An arginine juts from a short helical stretch of a Brachybacterium oxidoreductase, where two aspartates of a 64-residue minibinder met its positive charge. All structures and outcomes here were computed rather than measured, so every effect on binding is a prediction.

The target: MPSASAASRERTKQLFASFPTGVAVLAAQDAQGRWAMPMSTFTVGISLDPPLVSAAFTRSSRTWPHLRSAARIGVSLLGEDQHAVLRRLGGADRAARWEGLEPIVLEGSALVLPGAAAWMLTSLEAVHPAGDHELALLRVLDHGLHAAPRPMIYHRSGLYGRGADLEGPASGS

The starting binder: MKTMEEELEEIIEELHEEEGISKEKLREILKENVDGVKEGKYDDDDRENMFMIAYVQVVEYKQQ

Folding the sequences together gives this model.
Amino acid sequence: MPSASAASRERTKQLFASFPTGVAVLAAQDAQGRWAMPMSTFTVGISLDPPLVSAAFTRSSRTWPHLRSAARIGVSLLGEDQHAVLRRLGGADRAARWEGLEPIVLEGSALVLPGAAAWMLTSLEAVHPAGDHELALLRVLDHGLHAAPRPMIYHRSGLYGRGADLEGPASGS
Amino acid sequence: MKTMEEELEEIIEELHEEEGISKEKLREILKENVDGVKEGKYDDDDRENMFMIAYVQVVEYKQQ
């Protein structure tokens, strides 16, 4: 019955939330406007050569078609102090979502966010069916790292900064 | 497929269980989201991110 199926979906969500991720913002602009997708379903290191990352989009996403058709997609790996980016990009007034964010426009109208722990300029390499999602492989064309990156961490349905190291200062790694 | 309203209600239920904040108070904290859903201002990519966006507002509330 629906209640058993709902319980199974709830347990699956809890399982997935037990795995910590960063938070990425994928963004580009086109003739119709600026498009951004914050997500935790983003993975680095799918390949080193070529350098590939992945992002998963629900098939019903209205932002994904705009990102999918963009010549380039910007990726910003959010820093621990960038909660306001998420709040703004999630605002009900879509025209106001970009106020105060001041994205940097890269080649091919890709958008990245200043202050992020890292940014990437990417192009779409491949798209694969993945159940109720599409899995996008993105080829990293250029990137930058913050000098002292401190990532935002998403875990157990919460947002965190980087905590203390597991061990104190290394005595001789 | 869930409507956006159904999705937001599930999010409120989950935050209630996890944070111990009443659903009535959560609807106040998340007023922009509640009103936006009623006014049809969100789409399916917002559905995917609604929990994370809502969570930020709960964190900000708890820090006041």

That arginine, target R94, paired with binder D43 and D46. The binder's third helix supplied most of the interface, helped by the loop before it.

Round 1 made V56A, shrinking a third-helix valine that rested against target H83 and L86. The result was a large predicted gain and became the running best. Alanine kept both contacts, while binder V59 reached target H83 and binder K41's backbone hydrogen-bonded to target R94. The smaller side chain probably let the helix settle closer.

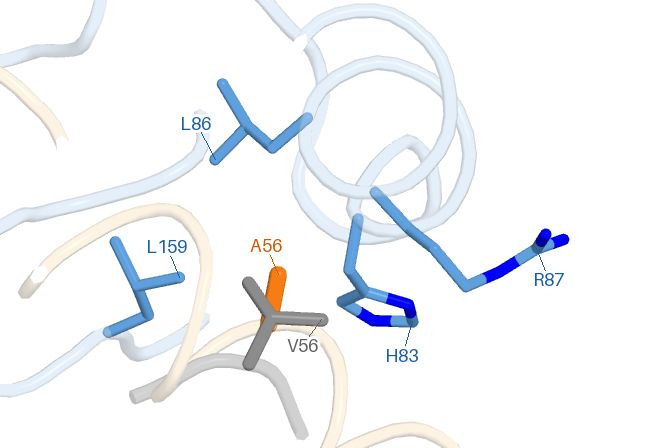
V56A, with the old side chain gray, the new one orange, and target H83, L86, R87 and L159 blue. Here and below, any dashes link polar atoms that lie close in one sampled model; a bond that most other predictions lack is treated as absent in the text.

Round 2 combined V59R and Q63R near that helix's end, where the valine leaned on target H83 and the glutamine grazed it. A large predicted loss followed. R59 left the histidine to hydrogen-bond with target R156's backbone, and R63 found no steady partner. Losing nonpolar packing may have hurt, though neither change was tested alone.

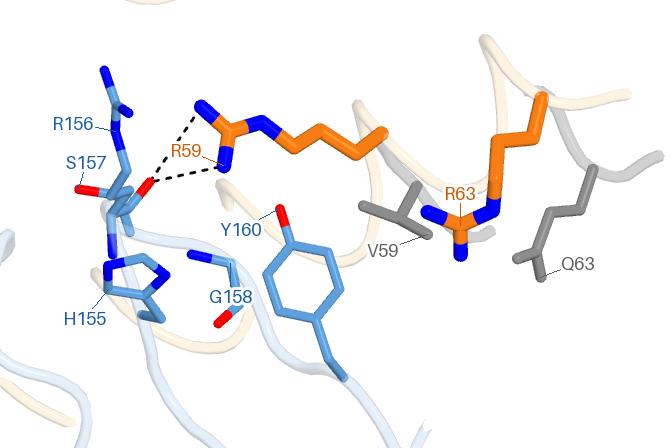
V59R and Q63R near target R156 and S157, with the old binder laid onto the new pose.

Round 3 tried Q57N, shortening a glutamine that lay against target R87. Predicted binding was about the same, and the running best stood. Asparagine still touched R87, suggesting that either amide could reach.

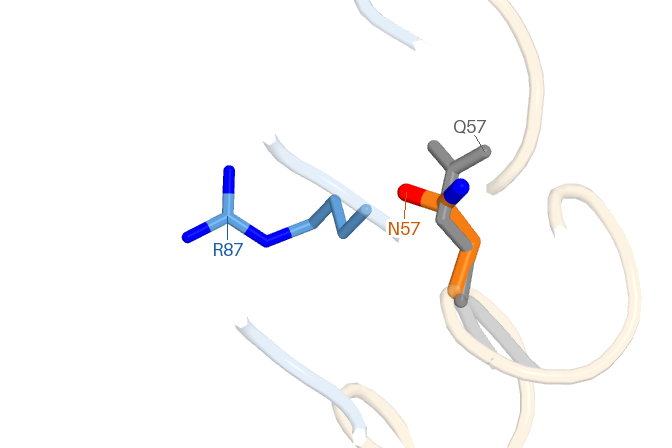
Q57N beside target R87.

In round 4, D44S replaced an aspartate at the third helix's start that touched and hydrogen-bonded to target S60. Expected binding held level, and the change was set aside. Serine bonded to S60's backbone, so a small polar group seemed sufficient without the charge.

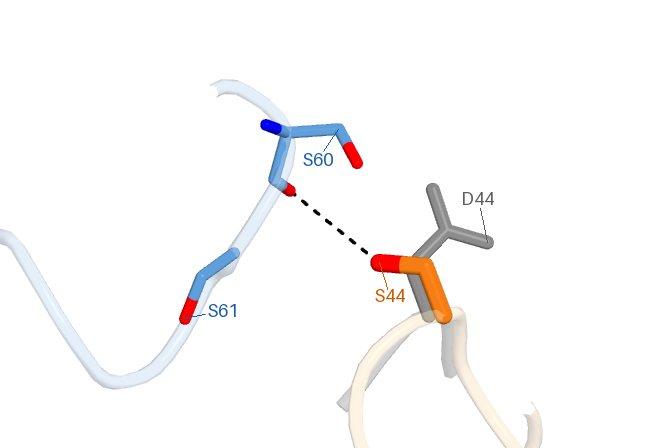
D44S beside target S60 and S61.

Round 5 made N49F, where the asparagine sat against target P38 and hydrogen-bonded to its backbone. This design was expected to be a weaker binder. Phenylalanine still touched the proline, but its ring cannot make that hydrogen bond, a plausible reason for the loss.

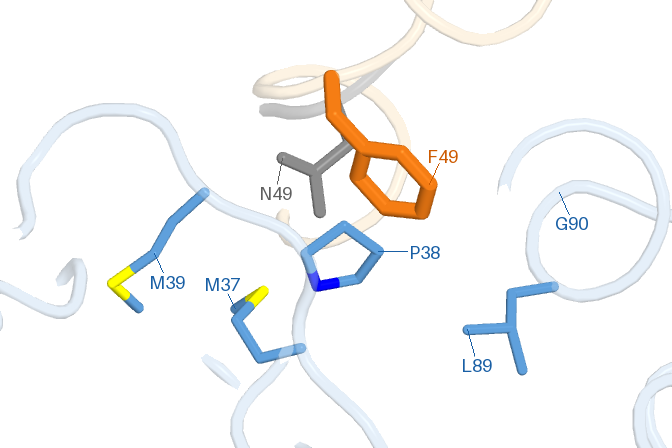
N49F among target M37, P38 and M39.

Round 6 paired F51H with Y55Q. The phenylalanine had contacted target Y154 and S157, and the tyrosine target G158 and L159. The pair brought a predicted gain and was carried forward. H51 stayed against S157, while Q55 kept the tyrosine's partners and added a hydrogen bond to S157's backbone. Polar side chains may suit this accessible backbone, although the credit cannot be divided.

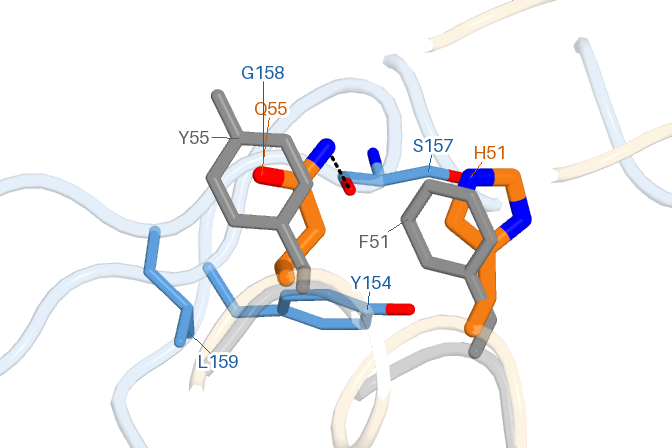
F51H and Y55Q with target Y154, S157, G158 and L159.

Round 7 tried H51P on the histidine lying against target S157. Predicted binding hardly moved, and histidine stayed. Proline only brushed target Y154 and S157, but binder M52 gained contact with target P38 and M39, perhaps compensating.

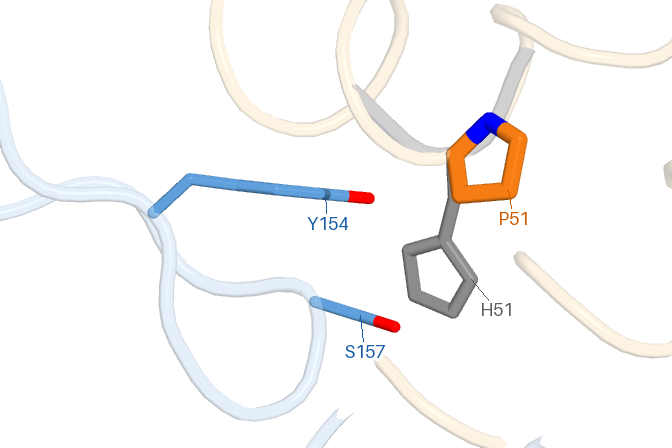
H51P near target Y154 and S157.

Round 8 joined Q57N to E60L. Both old residues touched target R87, and the glutamate also formed a salt bridge with it and contacted target H83. Expected to be a stronger binder, this became the running best. N57 stayed on R87, while L60 gave up the salt bridge and lay across target H83, A84 and R87. Since Q57N alone had been neutral on an earlier design, leucine's nonpolar packing was the likelier cause.

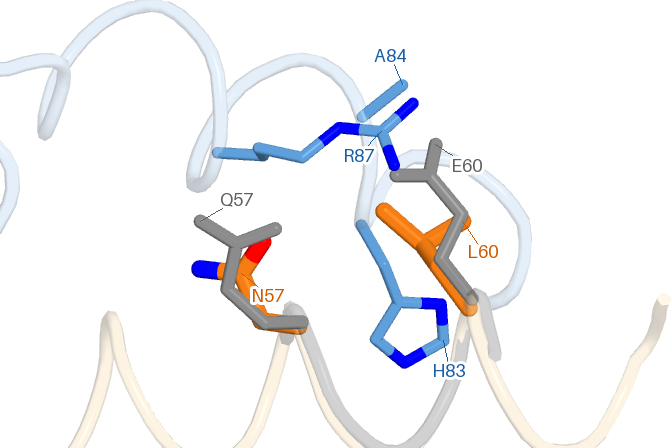
Q57N and E60L with target H83, A84 and R87.

In round 9, Q63K put a positive charge where glutamine had skimmed target H83. The prediction was essentially unchanged, so glutamine remained. Lysine formed a salt bridge with target D81, but such pairs at a helix's end may add little when water competes for them.

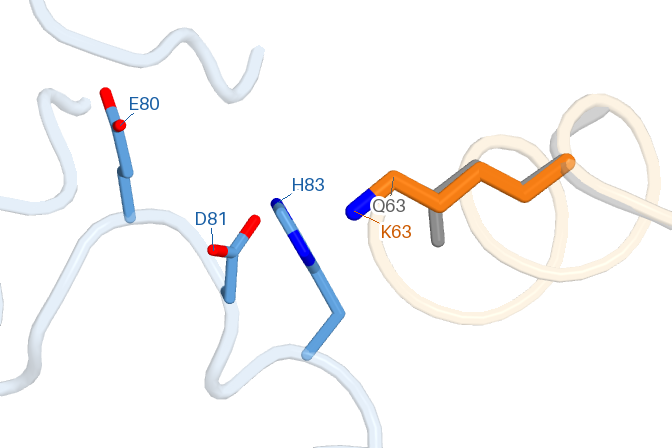
Q63K near target E80, D81 and H83.

Round 10 made G36L in the second helix, at a glycine that scarcely reached target A92. The outcome was a predicted loss. Leucine settled against A92, but binder E32 and K41 lost their packing there, and binder Y42 lost its hydrogen bond to target G90. The added bulk apparently displaced its neighbours.

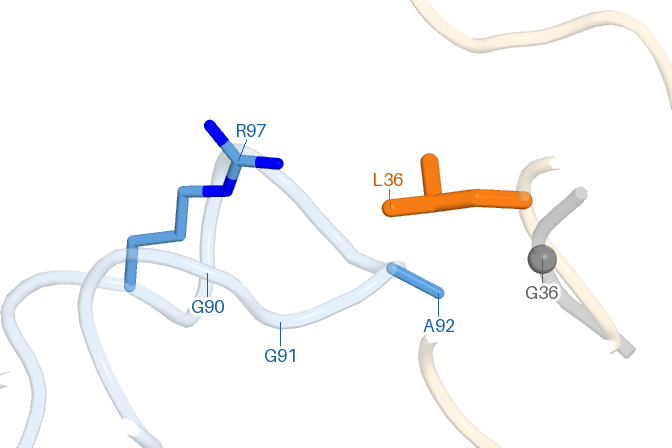
G36L beside target G90, G91 and A92.

Round 11 combined K2H and M52I. The lysine, near the binder's N-terminus, barely met target E10, whereas the third-helix methionine nestled among target V23, P38, M39, L86, Y154 and L159. The design was expected to bind more weakly. H2 remained peripheral, and I52 kept only L86, Y154 and L159. The shorter, branched isoleucine probably left part of the pocket empty, though its effect was not isolated.

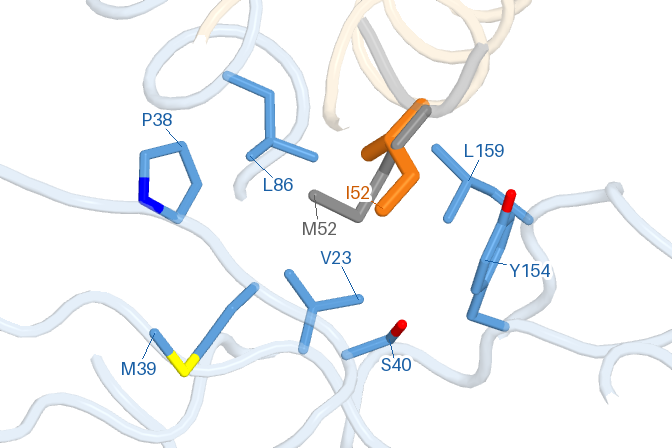
M52I among target V23, P38, M39, L86, Y154 and L159.

Round 12 brought N33M in the second helix and Y42L in the following loop. The asparagine grazed target G90; the tyrosine lay over target G91 and A92 and hydrogen-bonded to the backbones of G90 and A92. Predicted binding stayed about even, and neither change was kept. M33 had no lasting contact, while L42 held on to A92. That packing, plus a new hydrogen bond from binder E32 to target D93's backbone, may have offset the lost bonds.

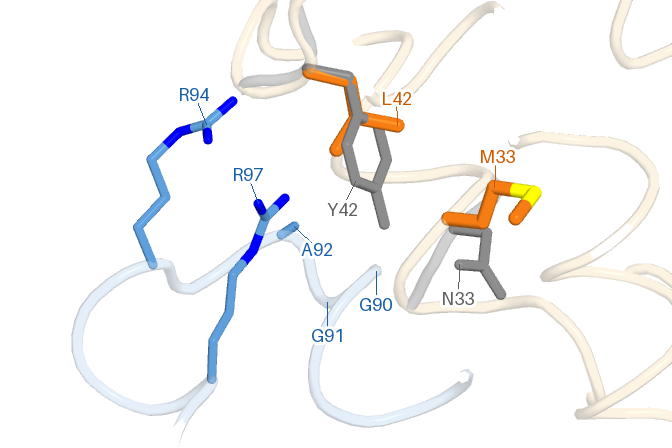
N33M and Y42L near target G90, G91 and A92.

Round 13 tested D45V with M52F. The aspartate touched target M37 and S61 and hydrogen-bonded to target S61, T63 and the backbones of R62 and T63; the methionine occupied its nonpolar pocket. The predicted loss was large. V45 lost that network and merely brushed target R97, while F52 retained only target V23, P38 and Y154. Either the missing hydrogen bonds or the rigid ring could have been responsible.

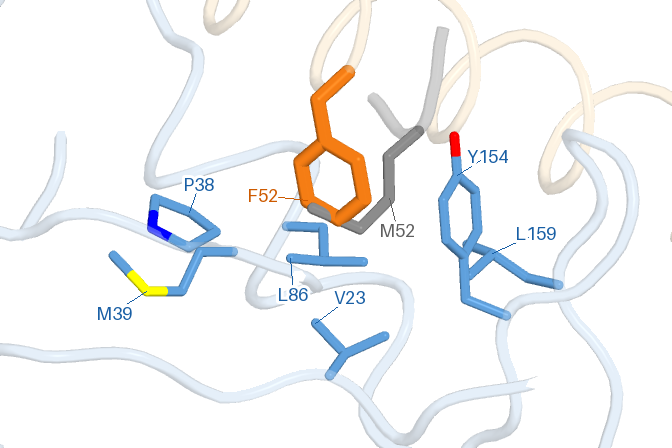
M52F among target V23, P38, M39, L86, Y154 and L159.

Round 14 made M52Y in the same pocket, along with I53T at an isoleucine resting on target L86 and G90. This was expected to be a much weaker binder. Y52 hydrogen-bonded to target S40 but missed target V23 and L159, and T53 exchanged L86 for target R87. The new polar contacts seemingly could not repay the lost nonpolar fit.

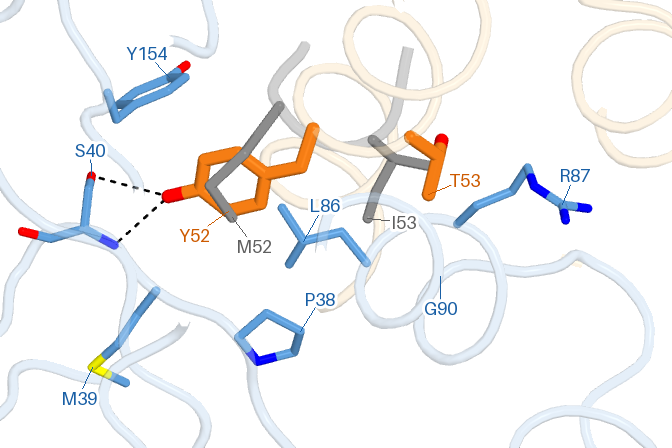
M52Y and I53T with target S40, L86, R87 and G90.

In round 15, Y42S replaced the tyrosine lying along target G90, G91 and A92. It produced a large predicted loss. Serine made no steady contact, the binder shifted, and binder K41 lost its hold on target A92 and R94. Given that leucine had been tolerated, this position probably needed bulk more than a hydroxyl.

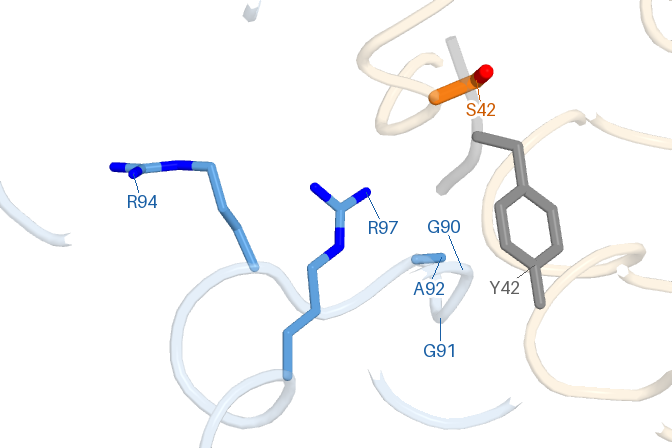
Y42S near target G90, G91, A92 and R94.

Round 16 paired E32L with D46E. The second-helix glutamate touched target G91 and A92 and hydrogen-bonded to A92's backbone; the aspartate formed salt bridges with target R94 and R97. Binding was predicted to be far weaker. L32 hardly reached A92, while E46 kept both bridges and added target R62. Binder D45, however, lost its bonds to the target backbone, so either change may have disturbed a useful polar contact.

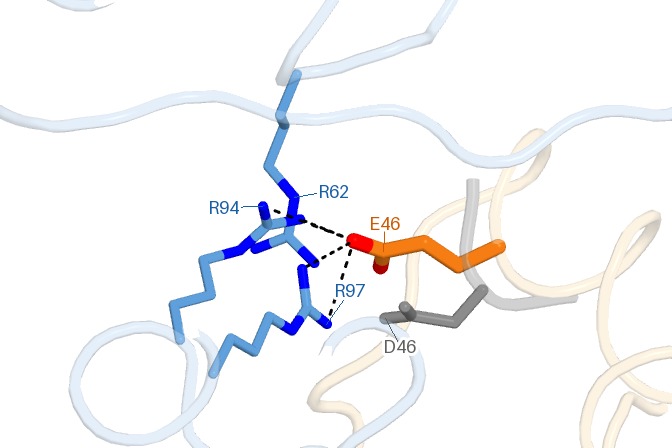
D46E among target R62, R94 and R97.

The overall best was the design from round 8, carrying F51H, Y55Q, V56A, Q57N and E60L. It was expected to be a much stronger binder than the start, and its interface was modelled with confidence.

Its sequence: MKTMEEELEEIIEELHEEEGISKEKLREILKENVDGVKEGKYDDDDRENMHMIAQANVVLYKQQ

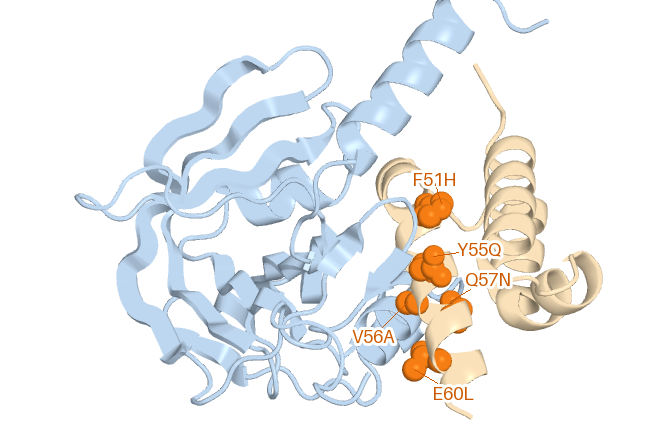
The final complex, with the target pale blue, the binder pale orange and side chains that differ from the start as orange spheres.

For this target, the predictions favored a binder with a flexible methionine at 52 in the nonpolar pocket, isoleucine beside it at 53, a small alanine at 56 and, probably, leucine at 60. They also favored polar side chains that reach the target's backbone, namely binder E32, D45, N49 and Q55, though only N49 was changed alone. Binder D43 and D46 supplied negative charge against the target's arginines, and position 42 seemed to need enough bulk to rest on target A92.

The predictions argued against bulk at binder position 36, serine at 42, phenylalanine at 49 and paired arginines at 59 and 63. Every design with a branched or aromatic residue at 52 also fared worse, always alongside another change. Extra salt bridges brought no predicted gain; what the models favored was a close fit that preserved the neighbouring contacts.